# Side-chain edits to a nanobody against CbpM

The target was the chaperone modulatory protein CbpM from Rhodospirillales, possibly a single domain of it. The modelled site was mostly helical and mixed hydrophobic side chains with acidic and basic ones.

Target sequence: MITIDLLVAQLSGLRRQDLDRWISNAWVRPDGNAGTYVFREIDVARVRLIQELRDEMRINEEALPVVLSLLDQLYDQRRRMRELSAALQRVAPDELRLNLARHLARQD

Starting nanobody (VHH) sequence: QVQLVESGGGLVQAGGSLRLSCAASGFGILILRMGWYRQAPGKQRELVAAIFLNGNIKYADFVEGRFTISRGNAKNTVYLQMNSLSVEDTAVYYCATSSLDLDGPYGKYWGQGTQVTVSS

A model of the two together, with the target as the first chain:
Amino acid sequence: MITIDLLVAQLSGLRRQDLDRWISNAWVRPDGNAGTYVFREIDVARVRLIQELRDEMRINEEALPVVLSLLDQLYDQRRRMRELSAALQRVAPDELRLNLARHLARQD
Amino acid sequence: QVQLVESGGGLVQAGGSLRLSCAASGFGILILRMGWYRQAPGKQRELVAAIFLNGNIKYADFVEGRFTISRGNAKNTVYLQMNSLSVEDTAVYYCATSSLDLDGPYGKYWGQGTQVTVSS
Repeated sequence: MITIDLLVAQLSGLRRQDLDRWISNAWVRPDGNAGTYVFREIDVARVRLIQELRDEMRINEEALPVVLSLLDQLYDQRRRMRELSAALQRVAPDELRLNLARHLARQD
Repeated sequence: QVQLVESGGGLVQAGGSLRLSCAASGFGILILRMGWYRQAPGKQRELVAAIFLNGNIKYADFVEGRFTISRGNAKNTVYLQMNSLSVEDTAVYYCATSSLDLDGPYGKYWGQGTQVTVSS
């Protein structure tokens, strides 16, 4: 866990003004309130993701919330699919599992 | 789970060329960046080149135009063309990807590495 001041000092190219805005927009959600924010490893990773999208891939500020929302939705759906697949492996009869696996492989 | 398979390493004379390849596979992962890092014995792992989902490319300064990263026809395959190799390029070369888990940590995945040895 690190404070907002340490995070800004540790991450190259991160400006306090930008990070404050990202928190205000709820693009990253550290623990605490203004003046007491603490960043867990997951929060630091989120900040690095936003930096990569903006600085390396040059996604403008107006598009960032759209991209982040779409990425969040995409990963949620992929997580749900993995959970469904795992549940099928546990409860589906062998014949059904094999037929389903063949069907899904064909669509690739 | 992401699996990364590197190939193309080996022994080459100084001034020669090698082409490394990496294929990433895995269900349910979104890859934002693929690239190459290297590590010489006793040194820290360092970036060589990366290509991003939108096509942007980044090279380390030491590459000096000698290496070219490119994407294969499949989205999850990248190549590193290494020309004008010198002894200083001797290292284990690792394929690396960034995966996106927006509810969890932004993560990197690494291959097993492929040895590149440049003889004088």

All structures and outcomes described here were computed from models of the interface, and none was measured. Residues are numbered sequentially along each chain, without an antibody numbering scheme. Each design was made from, and compared with, the current lead, initially the starting nanobody.

## Arg33 to Tyr and Leu100 to Tyr

With Arg33 to Tyr in CDR1 and Leu100 to Tyr in CDR3 applied, predicted binding was maintained. The starting nanobody could not be placed reliably on the target, so its contacts were unknown. Tyr33 lay against target Glu52, and Tyr100 against target Leu71 and Tyr75, but neither edit was kept.

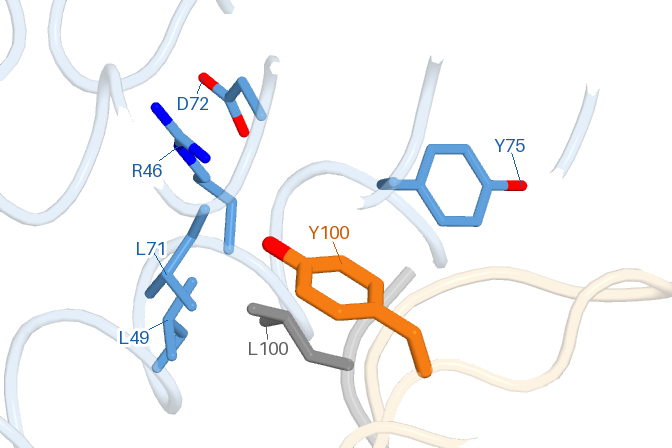
Leu100 to Tyr, with the old side chain gray, the new one orange, and target residues including Leu71 and Tyr75 blue. Here and below, any dashes link polar atoms that lie close in one sampled model; some don't hold up in repeat predictions, and the text doesn't count them.

## Lys58 to Tyr

Introduced into CDR2, Lys58 to Tyr was a setback for modelled binding. Neither version had a dependable placement, so contacts could not explain the decline.

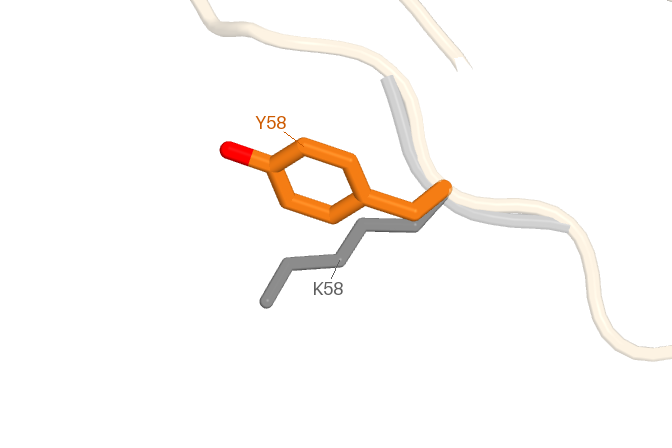
Lys58 to Tyr, with the old binder laid onto the new pose and no target residue near enough to draw.

## Lys108 to Glu

The Lys108 to Glu edit in CDR3 seemed to help predicted binding, and this design became the current lead. Where the placement had been uncertain, Glu108 now rested against target Arg48 and formed a salt bridge with it. Reversing the charge plausibly turned repulsion into attraction.

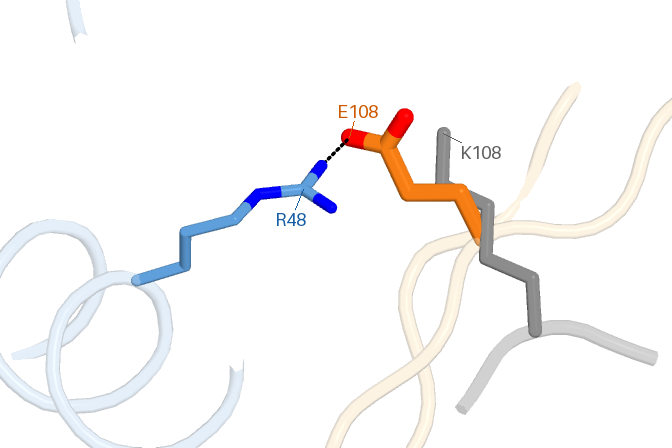
Lys108 to Glu beside target Arg48.

## Glu108 to Arg

With Glu108 to Arg applied, computed binding was reduced. The salt bridge to target Arg48 disappeared, and arginine found no lasting partner. Binder Leu32 also lost contact with target Met57, and binder Ser98 its hydrogen bond to target Glu52. Both lysine and arginine thus trailed glutamate, suggesting that positive charge suited this position poorly.

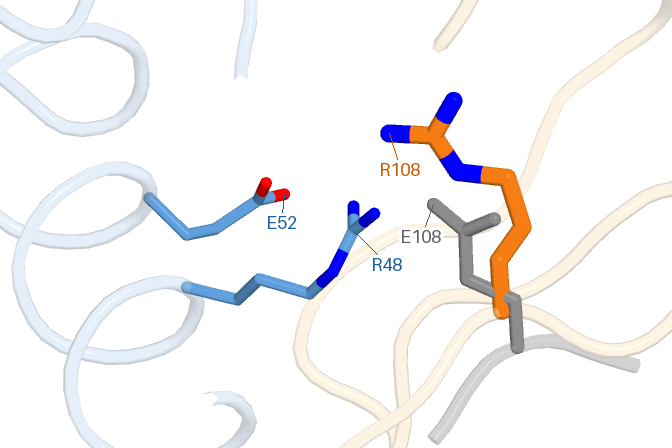
Glu108 to Arg with target Arg48 and Glu52.

## Asn54 to Leu and Asp103 to Tyr

Introduced together, Asn54 to Leu in CDR2 and Asp103 to Tyr in CDR3 set predicted binding back. Asn54 had touched target Met57 and hydrogen-bonded to its backbone, while Asp103 had formed a salt bridge with target Arg82. The new side chains could not reproduce those polar interactions, and the placement became uncertain. Either edit could have been responsible.

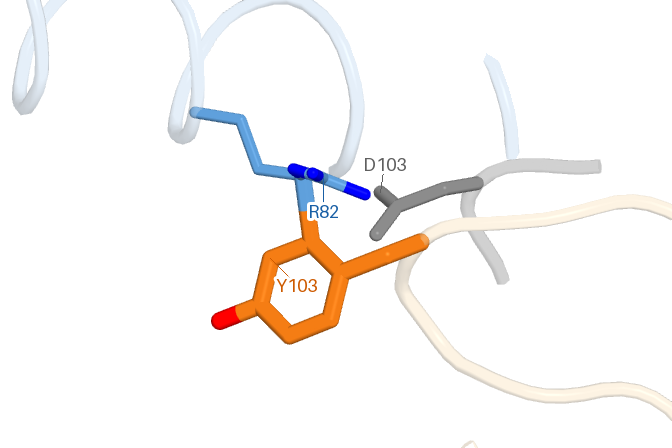
Asp103 to Tyr beside target Arg82.

## Tyr106 to Pro

The Tyr106 to Pro edit in CDR3 appeared to hurt modelled binding. Tyrosine had nestled among target Ala45, Arg48, Leu49 and Glu52, hydrogen-bonding to the last. With proline the nanobody had no reliable placement, perhaps because the aromatic side chain was gone and the loop was constrained.

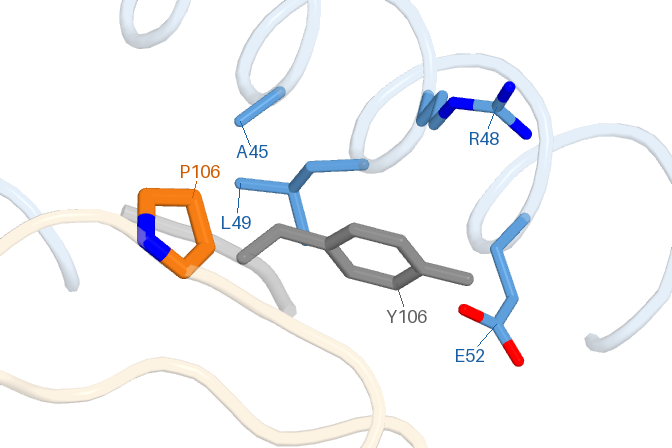
Tyr106 to Pro with target Ala45, Arg48, Leu49 and Glu52.

## Asn56 to Ile and Leu102 to Glu

With Asn56 to Ile in CDR2 and Leu102 to Glu in CDR3, predicted binding was enhanced, and both edits were carried forward. Binder position 56 traded a hydrogen bond to the backbone of target Glu56 for packing against target Met57 and Arg58. Glu102 preserved leucine's contact with target Arg78 and added a salt bridge to it, although binder Leu32 parted from target Met57. The gain could have come from packing, charge pairing or both.

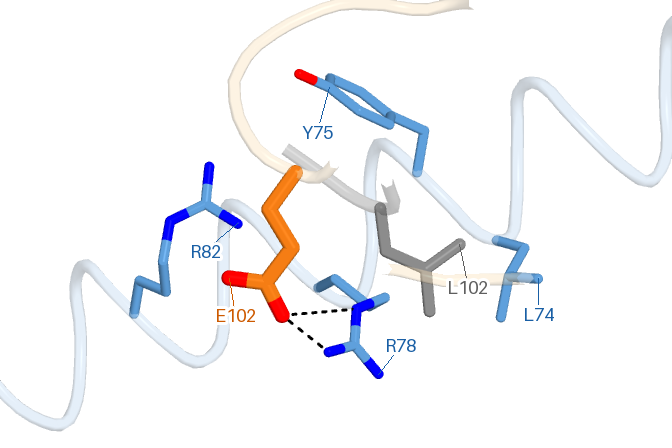
Leu102 to Glu with target Leu74, Tyr75, Arg78 and Arg82.

## Lys58 to Arg

In this binder, Lys58 to Arg was neutral for computed binding and was not retained. Both side chains formed a salt bridge with target Glu56, so either positive group apparently served. Elsewhere, binder Glu102 gained contact with target Arg82, while binder Glu108 approached the like charge of target Glu52.

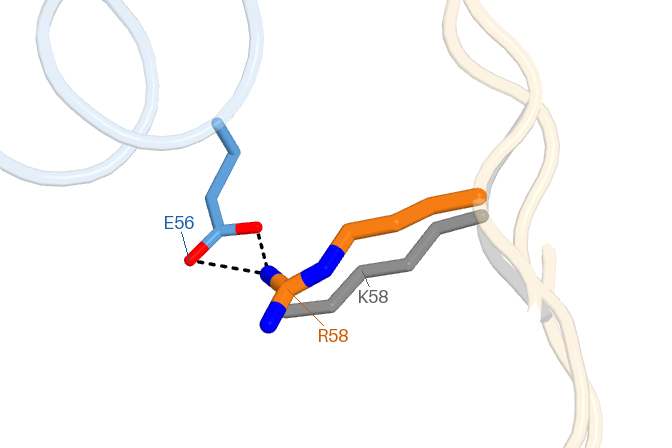
Binder Lys58 to Arg beside target Glu56.

## Pro105 to Val

The Pro105 to Val edit in CDR3 seemed to help modelled binding and entered the current lead. Both residues leaned on target Ile42, and binder Phe52 lost its contact with target Glu52, so the contacts alone did not explain the gain. Valine may have fitted better or freed the backbone from proline's constraint.

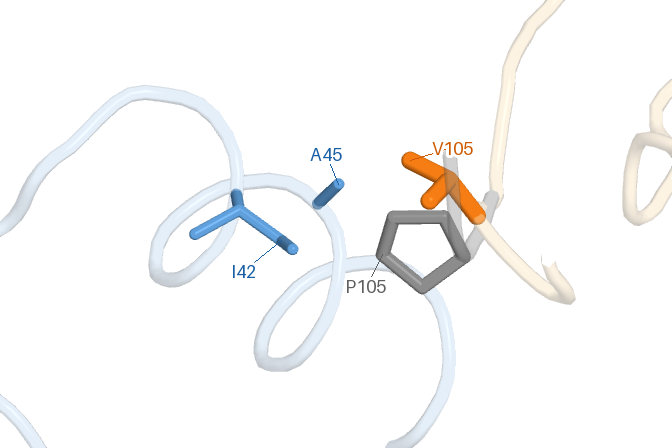
Pro105 to Val with target Ile42 and Ala45.

## Tyr106 to Ala

With Tyr106 to Ala applied, binding was predicted to weaken. Alanine only grazed target Ala45 and Leu49, giving up the packing against target Arg48 and Glu52 and the hydrogen bond. Because alanine lacks proline's backbone constraint, this result pointed to the tyrosine side chain itself as important.

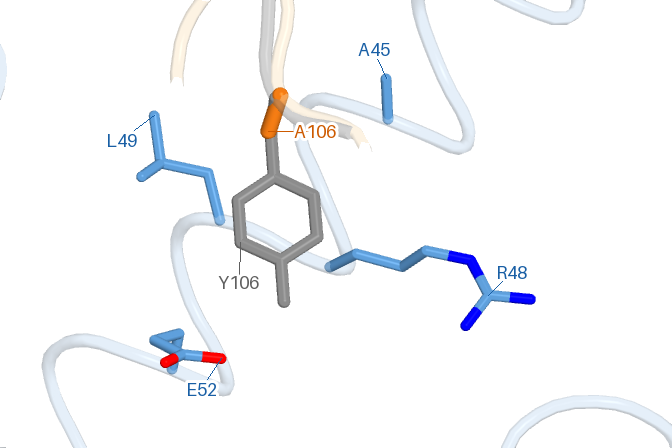
Tyr106 to Ala with target Ala45, Arg48, Leu49 and Glu52.

## Gly28 to Ala

Introduced into CDR1, Gly28 to Ala was neutral for predicted binding, and glycine stayed. A backbone hydrogen bond to target Arg78 gave way to a glancing contact. In possible compensation, binder Phe52 regained target Glu52, and the backbone of binder Asp101 hydrogen-bonded to target Tyr75.

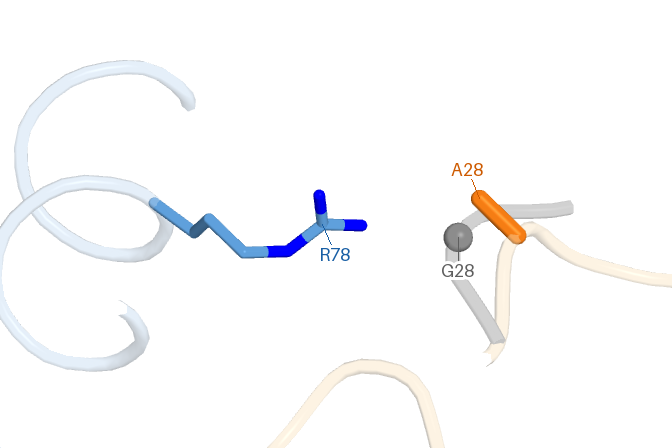
Gly28 to Ala beside target Arg78.

## Tyr106 to Asp

The Tyr106 to Asp edit appeared to hurt computed binding severely. Tyrosine's packing and hydrogen bond vanished, and a negative charge now sat near target Glu52. Repulsion added to lost packing probably explained why the decline was larger than with alanine or proline.

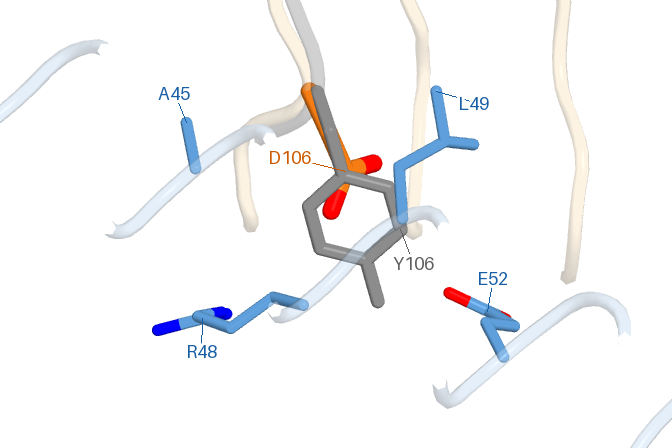
Tyr106 to Asp with target Ala45, Arg48, Leu49 and Glu52.

## Ile29 to Phe

With Ile29 to Phe applied in CDR1, modelled binding was about the same. Neither side chain engaged the target consistently, so the larger ring apparently had little to offer. Binder Phe52 again met target Glu52, but the current lead stood.

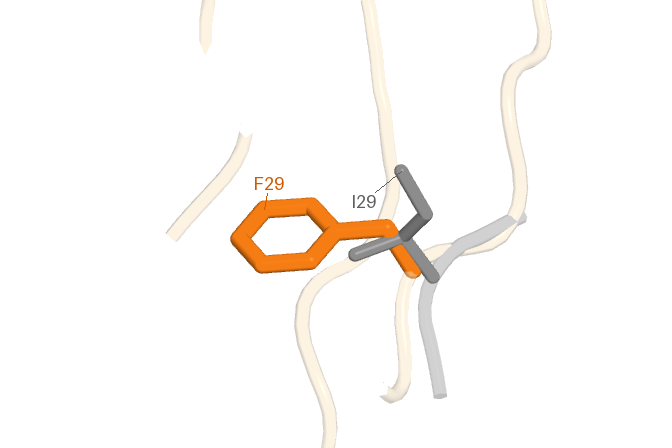
Ile29 to Phe, with no target residue near enough to draw.

## Val105 to Ile

Val105 to Ile was a neutral edit for predicted binding, and valine remained. Both branched side chains rested on target Ile42, and the additional carbon reached no new partner.

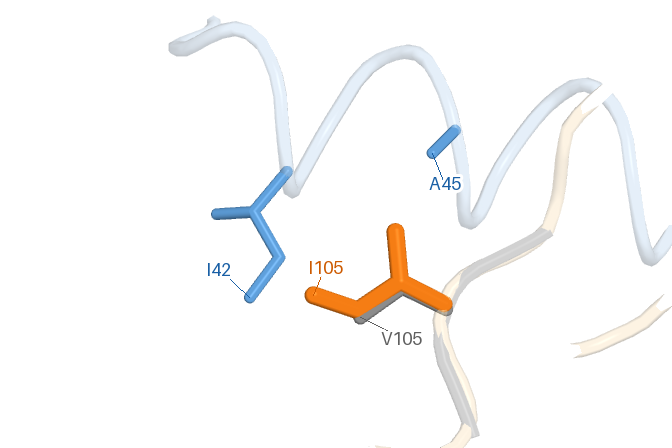
Val105 to Ile with target Ile42 and Ala45.

## Ser98 to Tyr and Asp101 to Gly

The CDR3 edits Ser98 to Tyr and Asp101 to Gly seemed to hurt modelled binding. Tyr98 replaced serine's hydrogen bond to target Glu52 with one to the backbone of target Leu49, and pressed against both residues. Gly101 lost aspartate's faint contact with target Tyr75. Although binder Glu102 gained packing against target Arg82, binder Asp103 lost its salt bridge there, and binder Tyr106 left target Ala45. These losses may have outweighed the gains, but neither edit was tested alone.

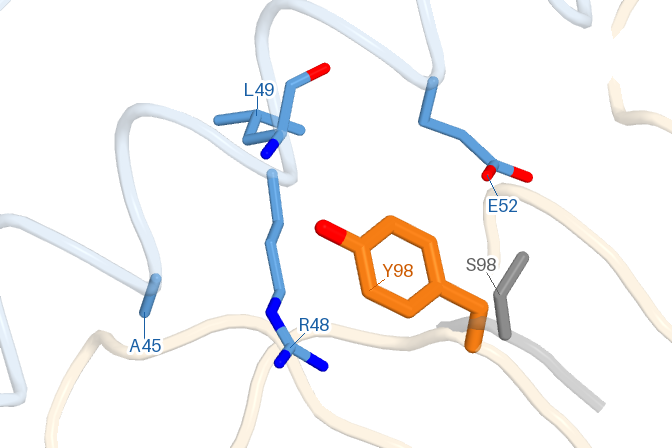
Ser98 to Tyr with target Ala45, Arg48, Leu49 and Glu52.

## Gly104 to Tyr and Tyr106 to Thr

With Gly104 to Tyr and Tyr106 to Thr applied in CDR3, predicted binding was greatly reduced. Gly104 had merely brushed target Tyr75, whereas Tyr104 lay against target Leu71, Asp72 and Tyr75 and hydrogen-bonded to target Arg46 and Asp72. Thr106, however, kept only light contact with target Ala45 and Leu49. Target Glu52 gained contact with binder Leu32 but lost its hydrogen bond to binder Ser98. The decline fitted the other replacements of Tyr106, although Tyr104 may have contributed.

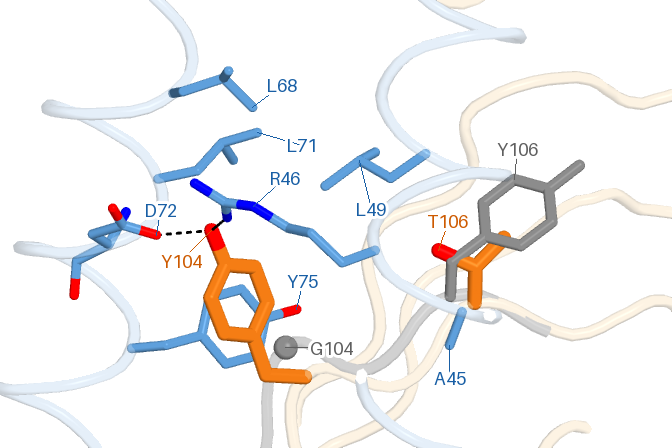
Gly104 to Tyr and Tyr106 to Thr with target residues including Ala45, Arg46, Leu49, Asp72 and Tyr75.

## Gly28 to Thr and Gly104 to Pro

Introduced together, Gly28 to Thr and Gly104 to Pro were a setback for computed binding. Thr28 lost glycine's backbone hydrogen bond to target Arg78, while Pro104 settled against target Leu74 and Tyr75. Binder Asp103 replaced binder Leu100 against target Tyr75, the backbone hydrogen bond of binder Glu102 moved from target Arg82 to Arg78, and binder Phe52 regained target Glu52. The rearrangement of CDR3 contacts may have been costly, but the edits could not be separated.

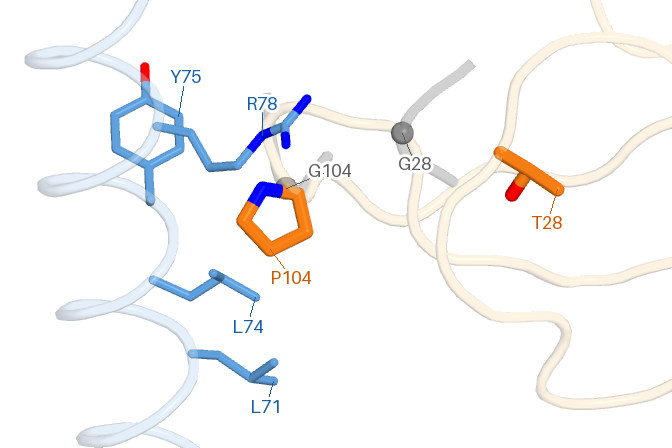
Gly104 to Pro and Gly28 to Thr with target Leu71, Leu74, Tyr75 and Arg78.

## Lys108 to Glu, Asn56 to Ile, Leu102 to Glu and Pro105 to Val combined

The best design of the series carried these four edits. Its predicted binding was far better than that of the starting nanobody, and its interface was modelled with confidence.

Final sequence: QVQLVESGGGLVQAGGSLRLSCAASGFGILILRMGWYRQAPGKQRELVAAIFLNGIIKYADFVEGRFTISRGNAKNTVYLQMNSLSVEDTAVYYCATSSLDEDGVYGEYWGQGTQVTVSS

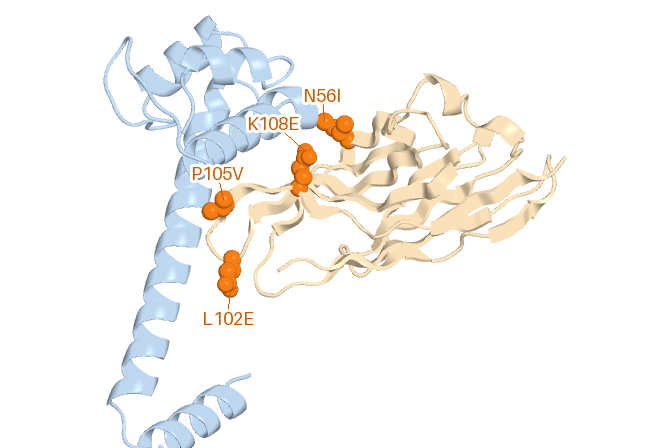
The whole final complex, with the target pale blue, the binder pale orange and side chains that differ from the start as orange spheres.

## What the predictions favored

CDR3 carried much of the interface. The clearest preference was for binder Tyr106, whose ring covered the target patch around Ala45 and Leu49 while the residue hydrogen-bonded to target Glu52. A branched hydrophobic residue, valine or isoleucine, suited binder position 105 against target Ile42. Binder Leu100 covered target Leu49, Leu71 and Tyr75, and binder Ser98 and Arg33 gave target Glu52 polar partners, although none of these was edited alone.

The predictions also favored complementary charge: lysine or arginine at binder position 58 opposite target Glu56, glutamate at 108 and, less certainly, acids at 102 and 103 near the target's arginines. Of these acids, only Asp103 showed a salt bridge in the final model. In CDR2, hydrophobic Phe52 and Ile56 joined hydrogen-bonding Asn54 around target Met57.

The models argued against replacing binder Tyr106, especially with an acid, and against positive charge at binder position 108. Designs with larger residues at binder positions 98 or 104 also fared worse, though always alongside a second edit. New contacts brought no predicted benefit in those designs, where established CDR3 interactions were lost.